# Variants of a minibinder against Sm D2

The starting design was a 70-residue minibinder with three strands and a helix, and the models could not place it reliably on its target. That target was small nuclear ribonucleoprotein Sm D2 from Alveolata, a component of the spliceosomal Sm ring. Every structure and binding outcome here came from computation, not from experiment.

Target sequence: MTEDSNIESQTTKKDNPSEGPLSLLTECVKTNTQILVNCRNNRKILGRVKAFDRHCNLLLTDAREIWTESMKSGKKGSAKYINKDRFISKLFVRGDSVILILKSPN

Starting binder sequence: MIIRIMKLLFVAGTPGLVYAEVEAEVGGVVTPYVARMAYEASQTLEEIMADLTRNMRDSVRYHEERRAQQ

Backbone model:
Amino acid sequence: MTEDSNIESQTTKKDNPSEGPLSLLTECVKTNTQILVNCRNNRKILGRVKAFDRHCNLLLTDAREIWTESMKSGKKGSAKYINKDRFISKLFVRGDSVILILKSPN
Amino acid sequence: MIIRIMKLLFVAGTPGLVYAEVEAEVGGVVTPYVARMAYEASQTLEEIMADLTRNMRDSVRYHEERRAQQ
């Protein structure tokens, strides 16, 4: 019998929600700020936050999905990886697929 | 690049979540970032922290590359 619940929880530091990471998303919606989202399957999404909820489901606009592909490396010493992207005007991202959210400072 | 984790908050759930306030130092410039990452209950704390650091470096690198092109 252990007190593992104290290990999983911040002991007393949930009393500053306005300073926590979730307040960042609220600010991003208000200012139409771009964020960078790392998703499963080695995808990154750059987009402006239109809406979010408490499960971190995201509605993004003017989104750009960014990923890398390995090229056929037998192609005469070509670059082994190529950066690719595509534009998606409106994109819904399930919170379950979100690994990391990064606010772009500018 | 140096990643400094300033605050951590773990939230139980399905999946578990970790919220981090970090500072990234690139070329002497310190930029604040916020990270939210999902983790699985089967991961050890050491694995979770390693994943967080790796994902932060990867994301900051992409951000810095895009900023330099503008």
């Amino acid at each position: 019998m252990t007190e593992d619940s104290n290990i999983e929880s911040q002991t007393t530091k949930k009393d500053n929600p306005s300073e926590g990471p979730l307040s960042l998303l609220t600010e991003c919606v208000k200012t139409n700020t771009q964020i960078l989202v790392n998703c499963r399957n080695n995808r990154k999404i750059l987009g402006r936050v239109k809406a979010f909820d408490r499960h971190c489901n995201l509605l993004l606009t003017d989104a750009r999905e960014i990923w890398t592909e390995s090229m056929k490396s037998g192609k005469k010493g070509s670059a082994k990886y190529i950066n690719k992207d595509r534009f998606i005007s409106k994109l819904f991202v399930r919170g379950d697929s979100v690994i990391l959210i990064l606010k772009s400072p500018n | 690049m140096i990643i400094r984790i300033m605050k951590l908050l773990f939230v139980a759930g399905t999946p578990g979540l970790v919220y981090a306030e970090v500072e990234a130092e690139v070329g002497g410039v310190v930029t604040p970032y916020v990270a939210r990452m999902a983790y699985e209950a089967s991961q050890t704390l050491e694995e979770i922290m390693a994943d967080l650091t790796r994902n932060m470096r990867d994301s900051v690198r992409y951000h810095e590359e895009r900023r330099a092109q503008q």

Each mutant was compared with the parent, meaning the best design up to that point. All changes were made in the binder.

## The binder's strands, loops and helix

The first mutant combined F10L, in a loop, with V34A, in the third strand, making both hydrophobic side chains smaller. With the parent unplaced, neither old residue had contacts that could be trusted. The pair was predicted to be harmful. The mutant had no dependable position either, so no contact explained the loss.

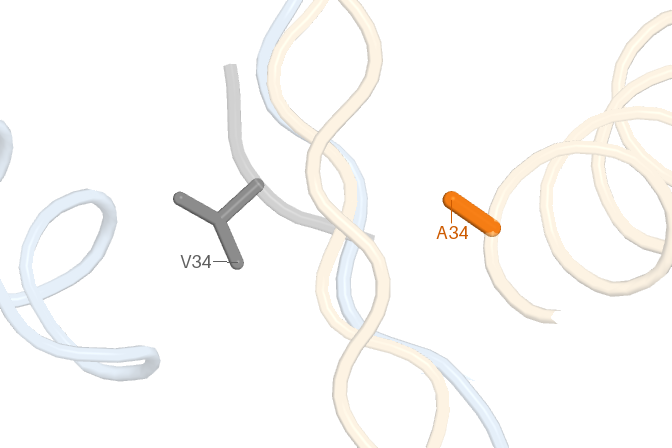
Binder change V34A, with the old binder laid onto the new pose, the old side chain gray and the new one orange; target residues, blue in close-ups, are too distant to be drawn here. Here and below, any dashes link polar atoms that lie close in one sampled model; only those that persist from model to model count as bonds in the text.

Y33H put a smaller, more polar ring on the third strand, while M56F replaced a flexible helix side chain with an aromatic one. The old residues had no assignable partners. This combination was also predicted to be harmful, and the binder remained unplaced.

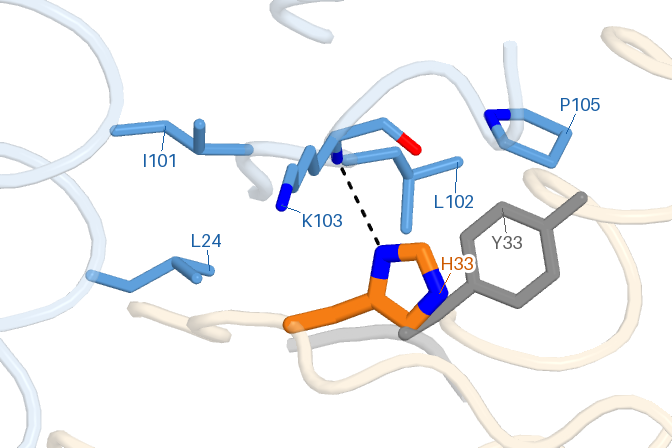
Binder change Y33H, with target residues L24, I101, L102, K103 and P105.

Next, K7I removed a charge from the first strand and P15V replaced a loop proline, both at sites with unknown contacts. The prediction marked the pair as harmful. Adding hydrophobic side chains here produced no clear binding arrangement.

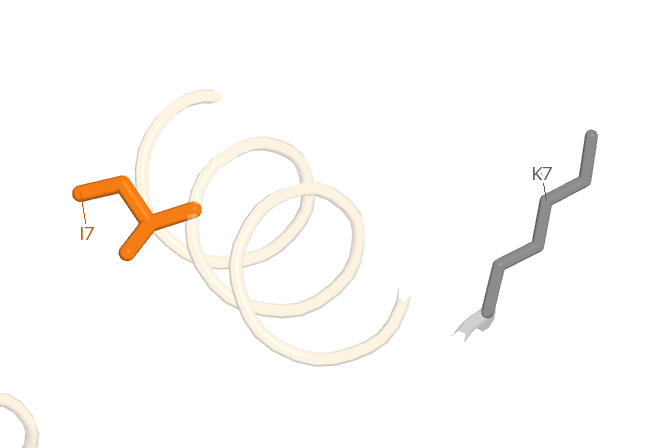
Binder change K7I, with the old binder laid onto the new pose and no target residue near enough to draw.

L8T in the first strand and Y62E in the helix exchanged two large residues, neither with established contacts, for a polar one and an acidic one. Together they were predicted to be harmful. The complex stayed uncertain, and the effect could not be assigned to either change alone.

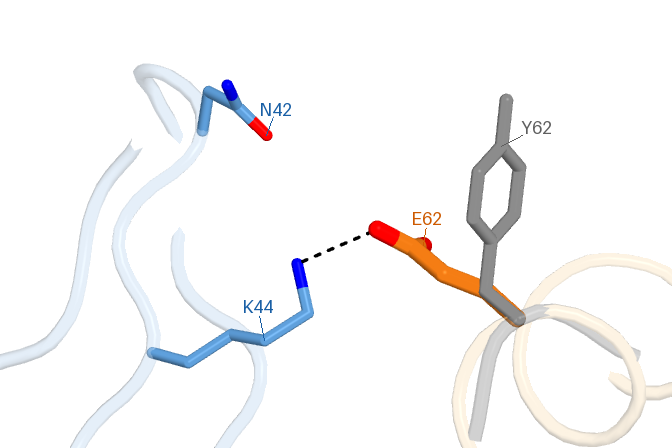
Binder change Y62E, with the old binder laid onto the new pose, beside target residues N42 and K44.

D58W replaced a short acidic side chain in the helix, its partners still undefined, with a bulky indole. It came out as harmful in the prediction. Without a credible model of the complex, the cause was unclear.

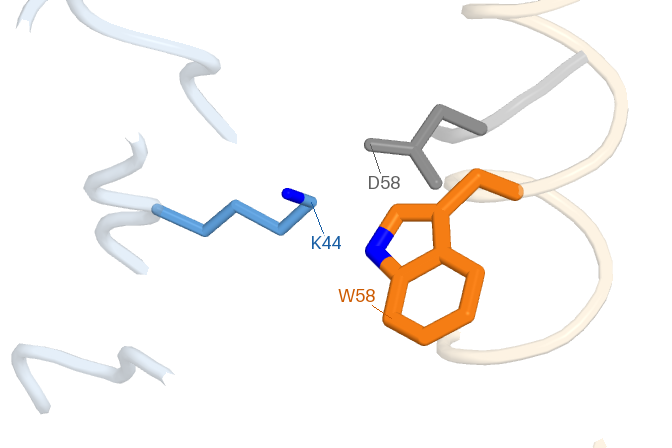
Binder change D58W, with target residue K44.

Y33P placed a proline in the third strand, and S59V put a branched side chain in the helix. Again, the old contacts were unknown. The mutant was predicted to be harmful, leaving the starting design as the parent. No reliable placement emerged, though proline generally suits strands poorly and valine is not favored in helices, so either might have contributed.

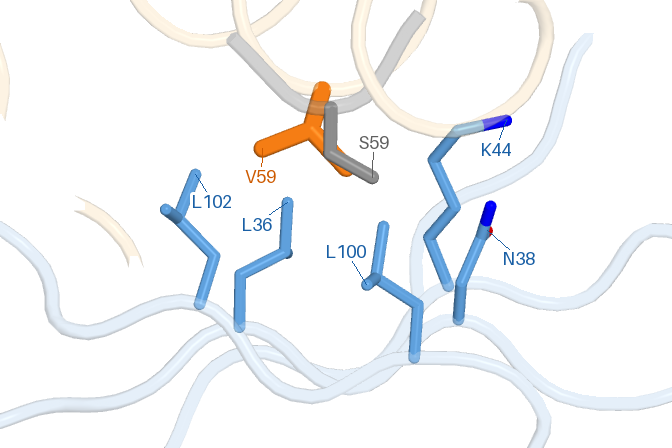
Binder change S59V, with target residues L36, N38, K44, L100 and L102.

## Along the third strand

R36L exchanged a long, positively charged side chain, whose contacts could not be assigned, for an aliphatic one. The change was predicted to be strongly helpful, and this mutant became the parent. The binder now took a well-defined position. Its L36 nestled against target P21, L25 and I101, and its backbone hydrogen-bonded to that of I101. Leucine probably suited this nonpolar patch, where burying arginine's charge would be costly, and so allowed the binder and target strands to pair.

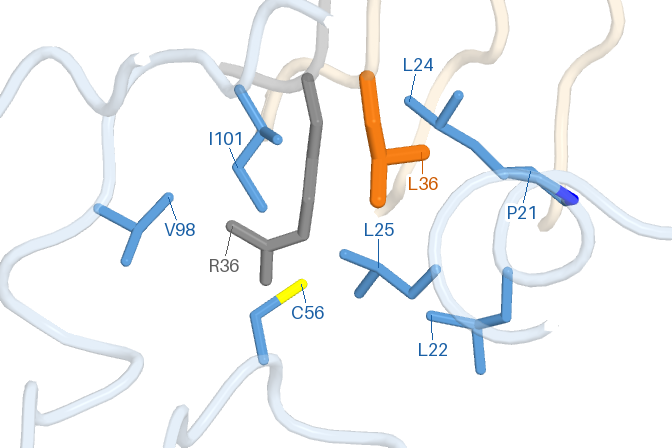
Binder change R36L, with target residues P21, L22, L24, L25, C56, V98 and I101.

A35W greatly enlarged the neighboring residue, whose methyl group had rested against target L100 and L102. The predicted effect was severely harmful. The binder lost its defined position, most likely because tryptophan could not fit where alanine had let the strands approach closely.

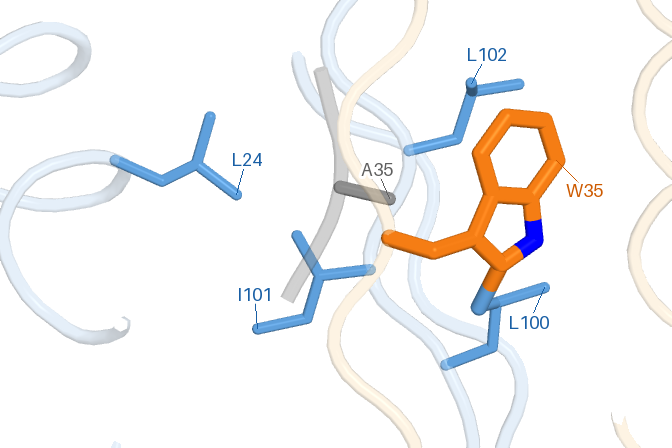
Binder change A35W, with target residues L24, L100, I101 and L102.

L36P substituted proline for the leucine that touched target P21, L25 and I101 and shared a backbone hydrogen bond with I101. This too was predicted to be very harmful, and no trustworthy complex remained. Proline lacks both a backbone NH and leucine's reach, so it plausibly disrupted strand pairing as well as packing.

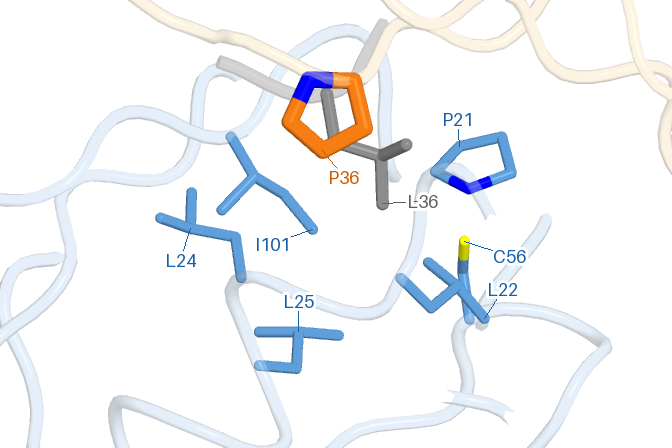
Binder change L36P, with target residues P21, L22, L24, L25, C56 and I101.

L36I presented an isomer of leucine to the same patch of target P21, L25 and I101. It was predicted to be harmless but no better, so leucine stayed. Isoleucine touched target P21, L24 and L25 and kept the backbone bond to I101. The patch apparently accepted either branching pattern in an aliphatic side chain of this size.

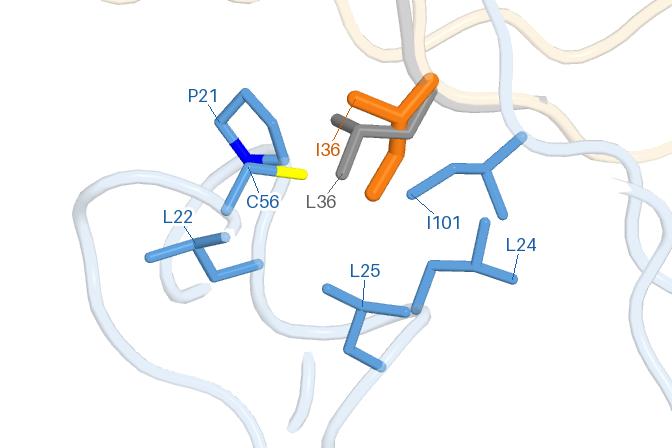
Binder change L36I, with target residues P21, L22, L24, L25, C56 and I101.

V34Y introduced an aromatic ring where valine had contacted target L24 and made a backbone hydrogen bond with K103. The prediction was neutral, and the parent was retained. Tyrosine preserved both interactions, suggesting that this site had room to spare. Binder Y33 and H63 also reached target S104, and binder S59 met target L102, without evident benefit.

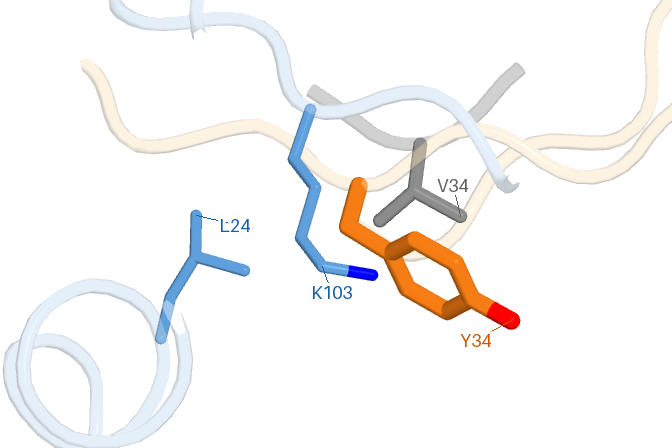
Binder change V34Y, with target residues L24 and K103.

L36Q put an uncharged amide in place of the leucine lying against target P21, L25 and I101. It was predicted to be highly harmful, and the binder could no longer be placed with confidence. Since glutamine and arginine both fared poorly where leucine and isoleucine did well, the site seemed to need nonpolar packing, beyond the mere absence of charge.

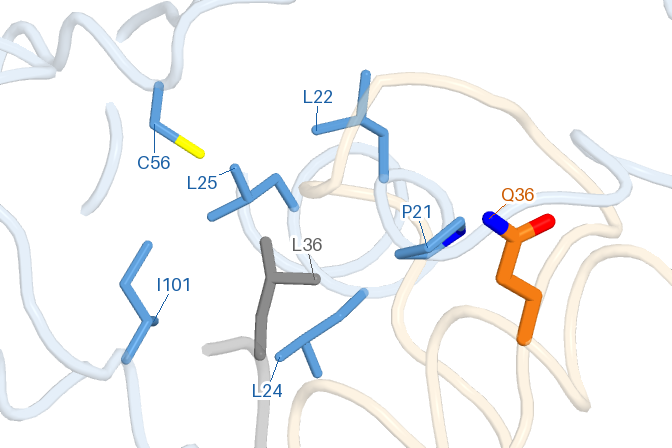
Binder change L36Q, with the mutant laid onto the earlier design's pose, among target residues P21, L22, L24, L25, C56 and I101.

## Along the helix

D58E lengthened the acidic side chain that formed a salt bridge with target K44. The change was predicted to be harmless, with no clear gain, and was not kept. Glutamate maintained the bridge and also lay against K44. Either acid could apparently reach the lysine.

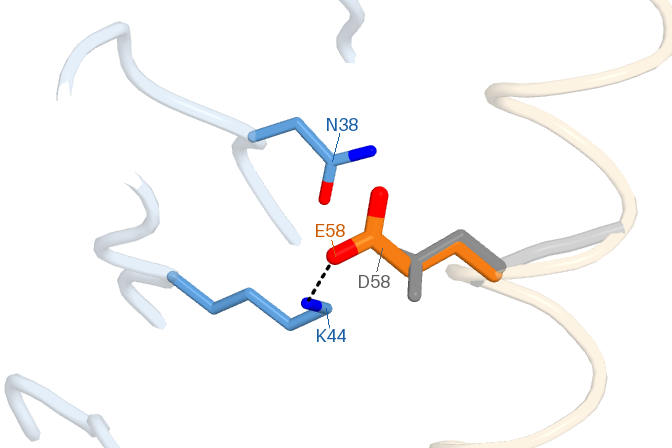
Binder change D58E, with target residues N38 and K44.

Near the end of the helix, Q69K added a positive charge where glutamine had made no persistent contact with the target. Its predicted effect was negligible, and the parent stood. Lysine likewise found no lasting partner, probably because the position lay outside the interface. Elsewhere, binder S59 again touched target L102.

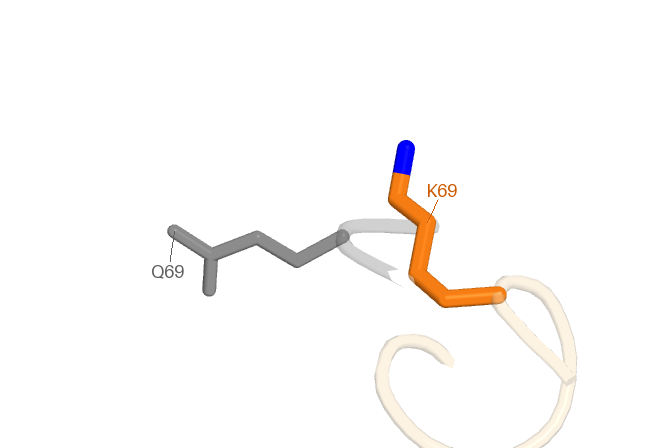
Binder change Q69K, with the old binder laid onto the new pose and no target residue near enough to draw.

## Around the target's helix and sheet

V34K placed a lysine on the third strand, where valine had touched L24 in the target's helix and bonded to the backbone of target K103. The change was predicted to be helpful and was carried forward alongside R36L. Lysine retained both interactions. The only added contact, binder S59 with target L102, had also appeared in neutral mutants and so explained little. Attraction to the nearby target E27 was a plausible reason, although this mutant showed no salt bridge to it.

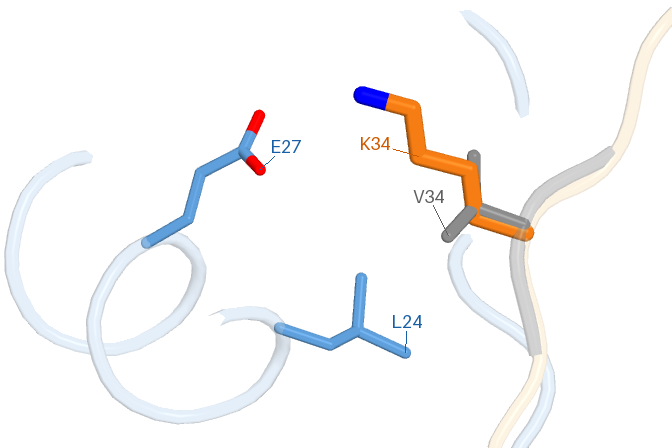
Binder change V34K, with target residues L24 and E27.

V11D altered a loop residue that had touched target P21, while Y62F removed the hydroxyl from a helix residue resting on target L36, K44 and I66. Together they were predicted to be helpful, and both were kept. Binder D11 contacted target G20 as well as P21, and F62 kept the tyrosine's partners. Binder T14 gained a contact with target L22, while binder S59 lost its contact with L102. The loop may have settled better, or phenylalanine may have better suited a largely nonpolar surface, but neither change was tried alone.

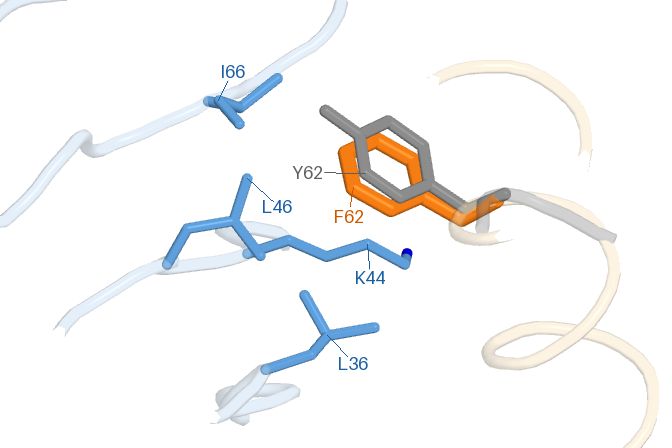
Binder change Y62F, with target residues L36, K44, L46 and I66.

## The interface as a whole

The best design carried V11D, V34K, R36L and Y62F. It was predicted to be far better than the start, and its interface was modelled with confidence. In this complex, binder K34 did form a salt bridge with target E27.

Final binder sequence: MIIRIMKLLFDAGTPGLVYAEVEAEVGGVVTPYKALMAYEASQTLEEIMADLTRNMRDSVRFHEERRAQQ

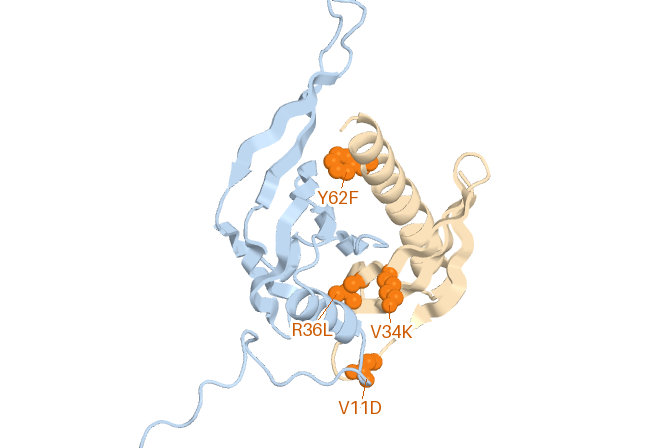
The whole final complex, with the target pale blue, the binder pale orange and the side chains that differ from the start as orange spheres.

The predictions favored a binder strand paired with the target's last strand, with backbone hydrogen bonds from binder positions 34, 36 and 38 to target K103, I101 and I99, respectively. The clearest preference was for leucine or isoleucine at binder position 36, against the nonpolar patch around target P21 and L25. Position 35 favored small alanine over tryptophan beside target L100. Position 34 tolerated valine or tyrosine but did best with lysine, which could lie along target L24 and reach E27.

On the binder's helix, the favored design held M56 against target L100 and L102, an acid at position 58 beside target K44, and an aromatic ring at position 62 on target L36, K44 and I66. Phenylalanine there was supported only jointly with aspartate at binder position 11, next to target G20 and P21. Above all, the predictions argued against a charged or polar side chain or a proline at binder position 36, and against great bulk at position 35.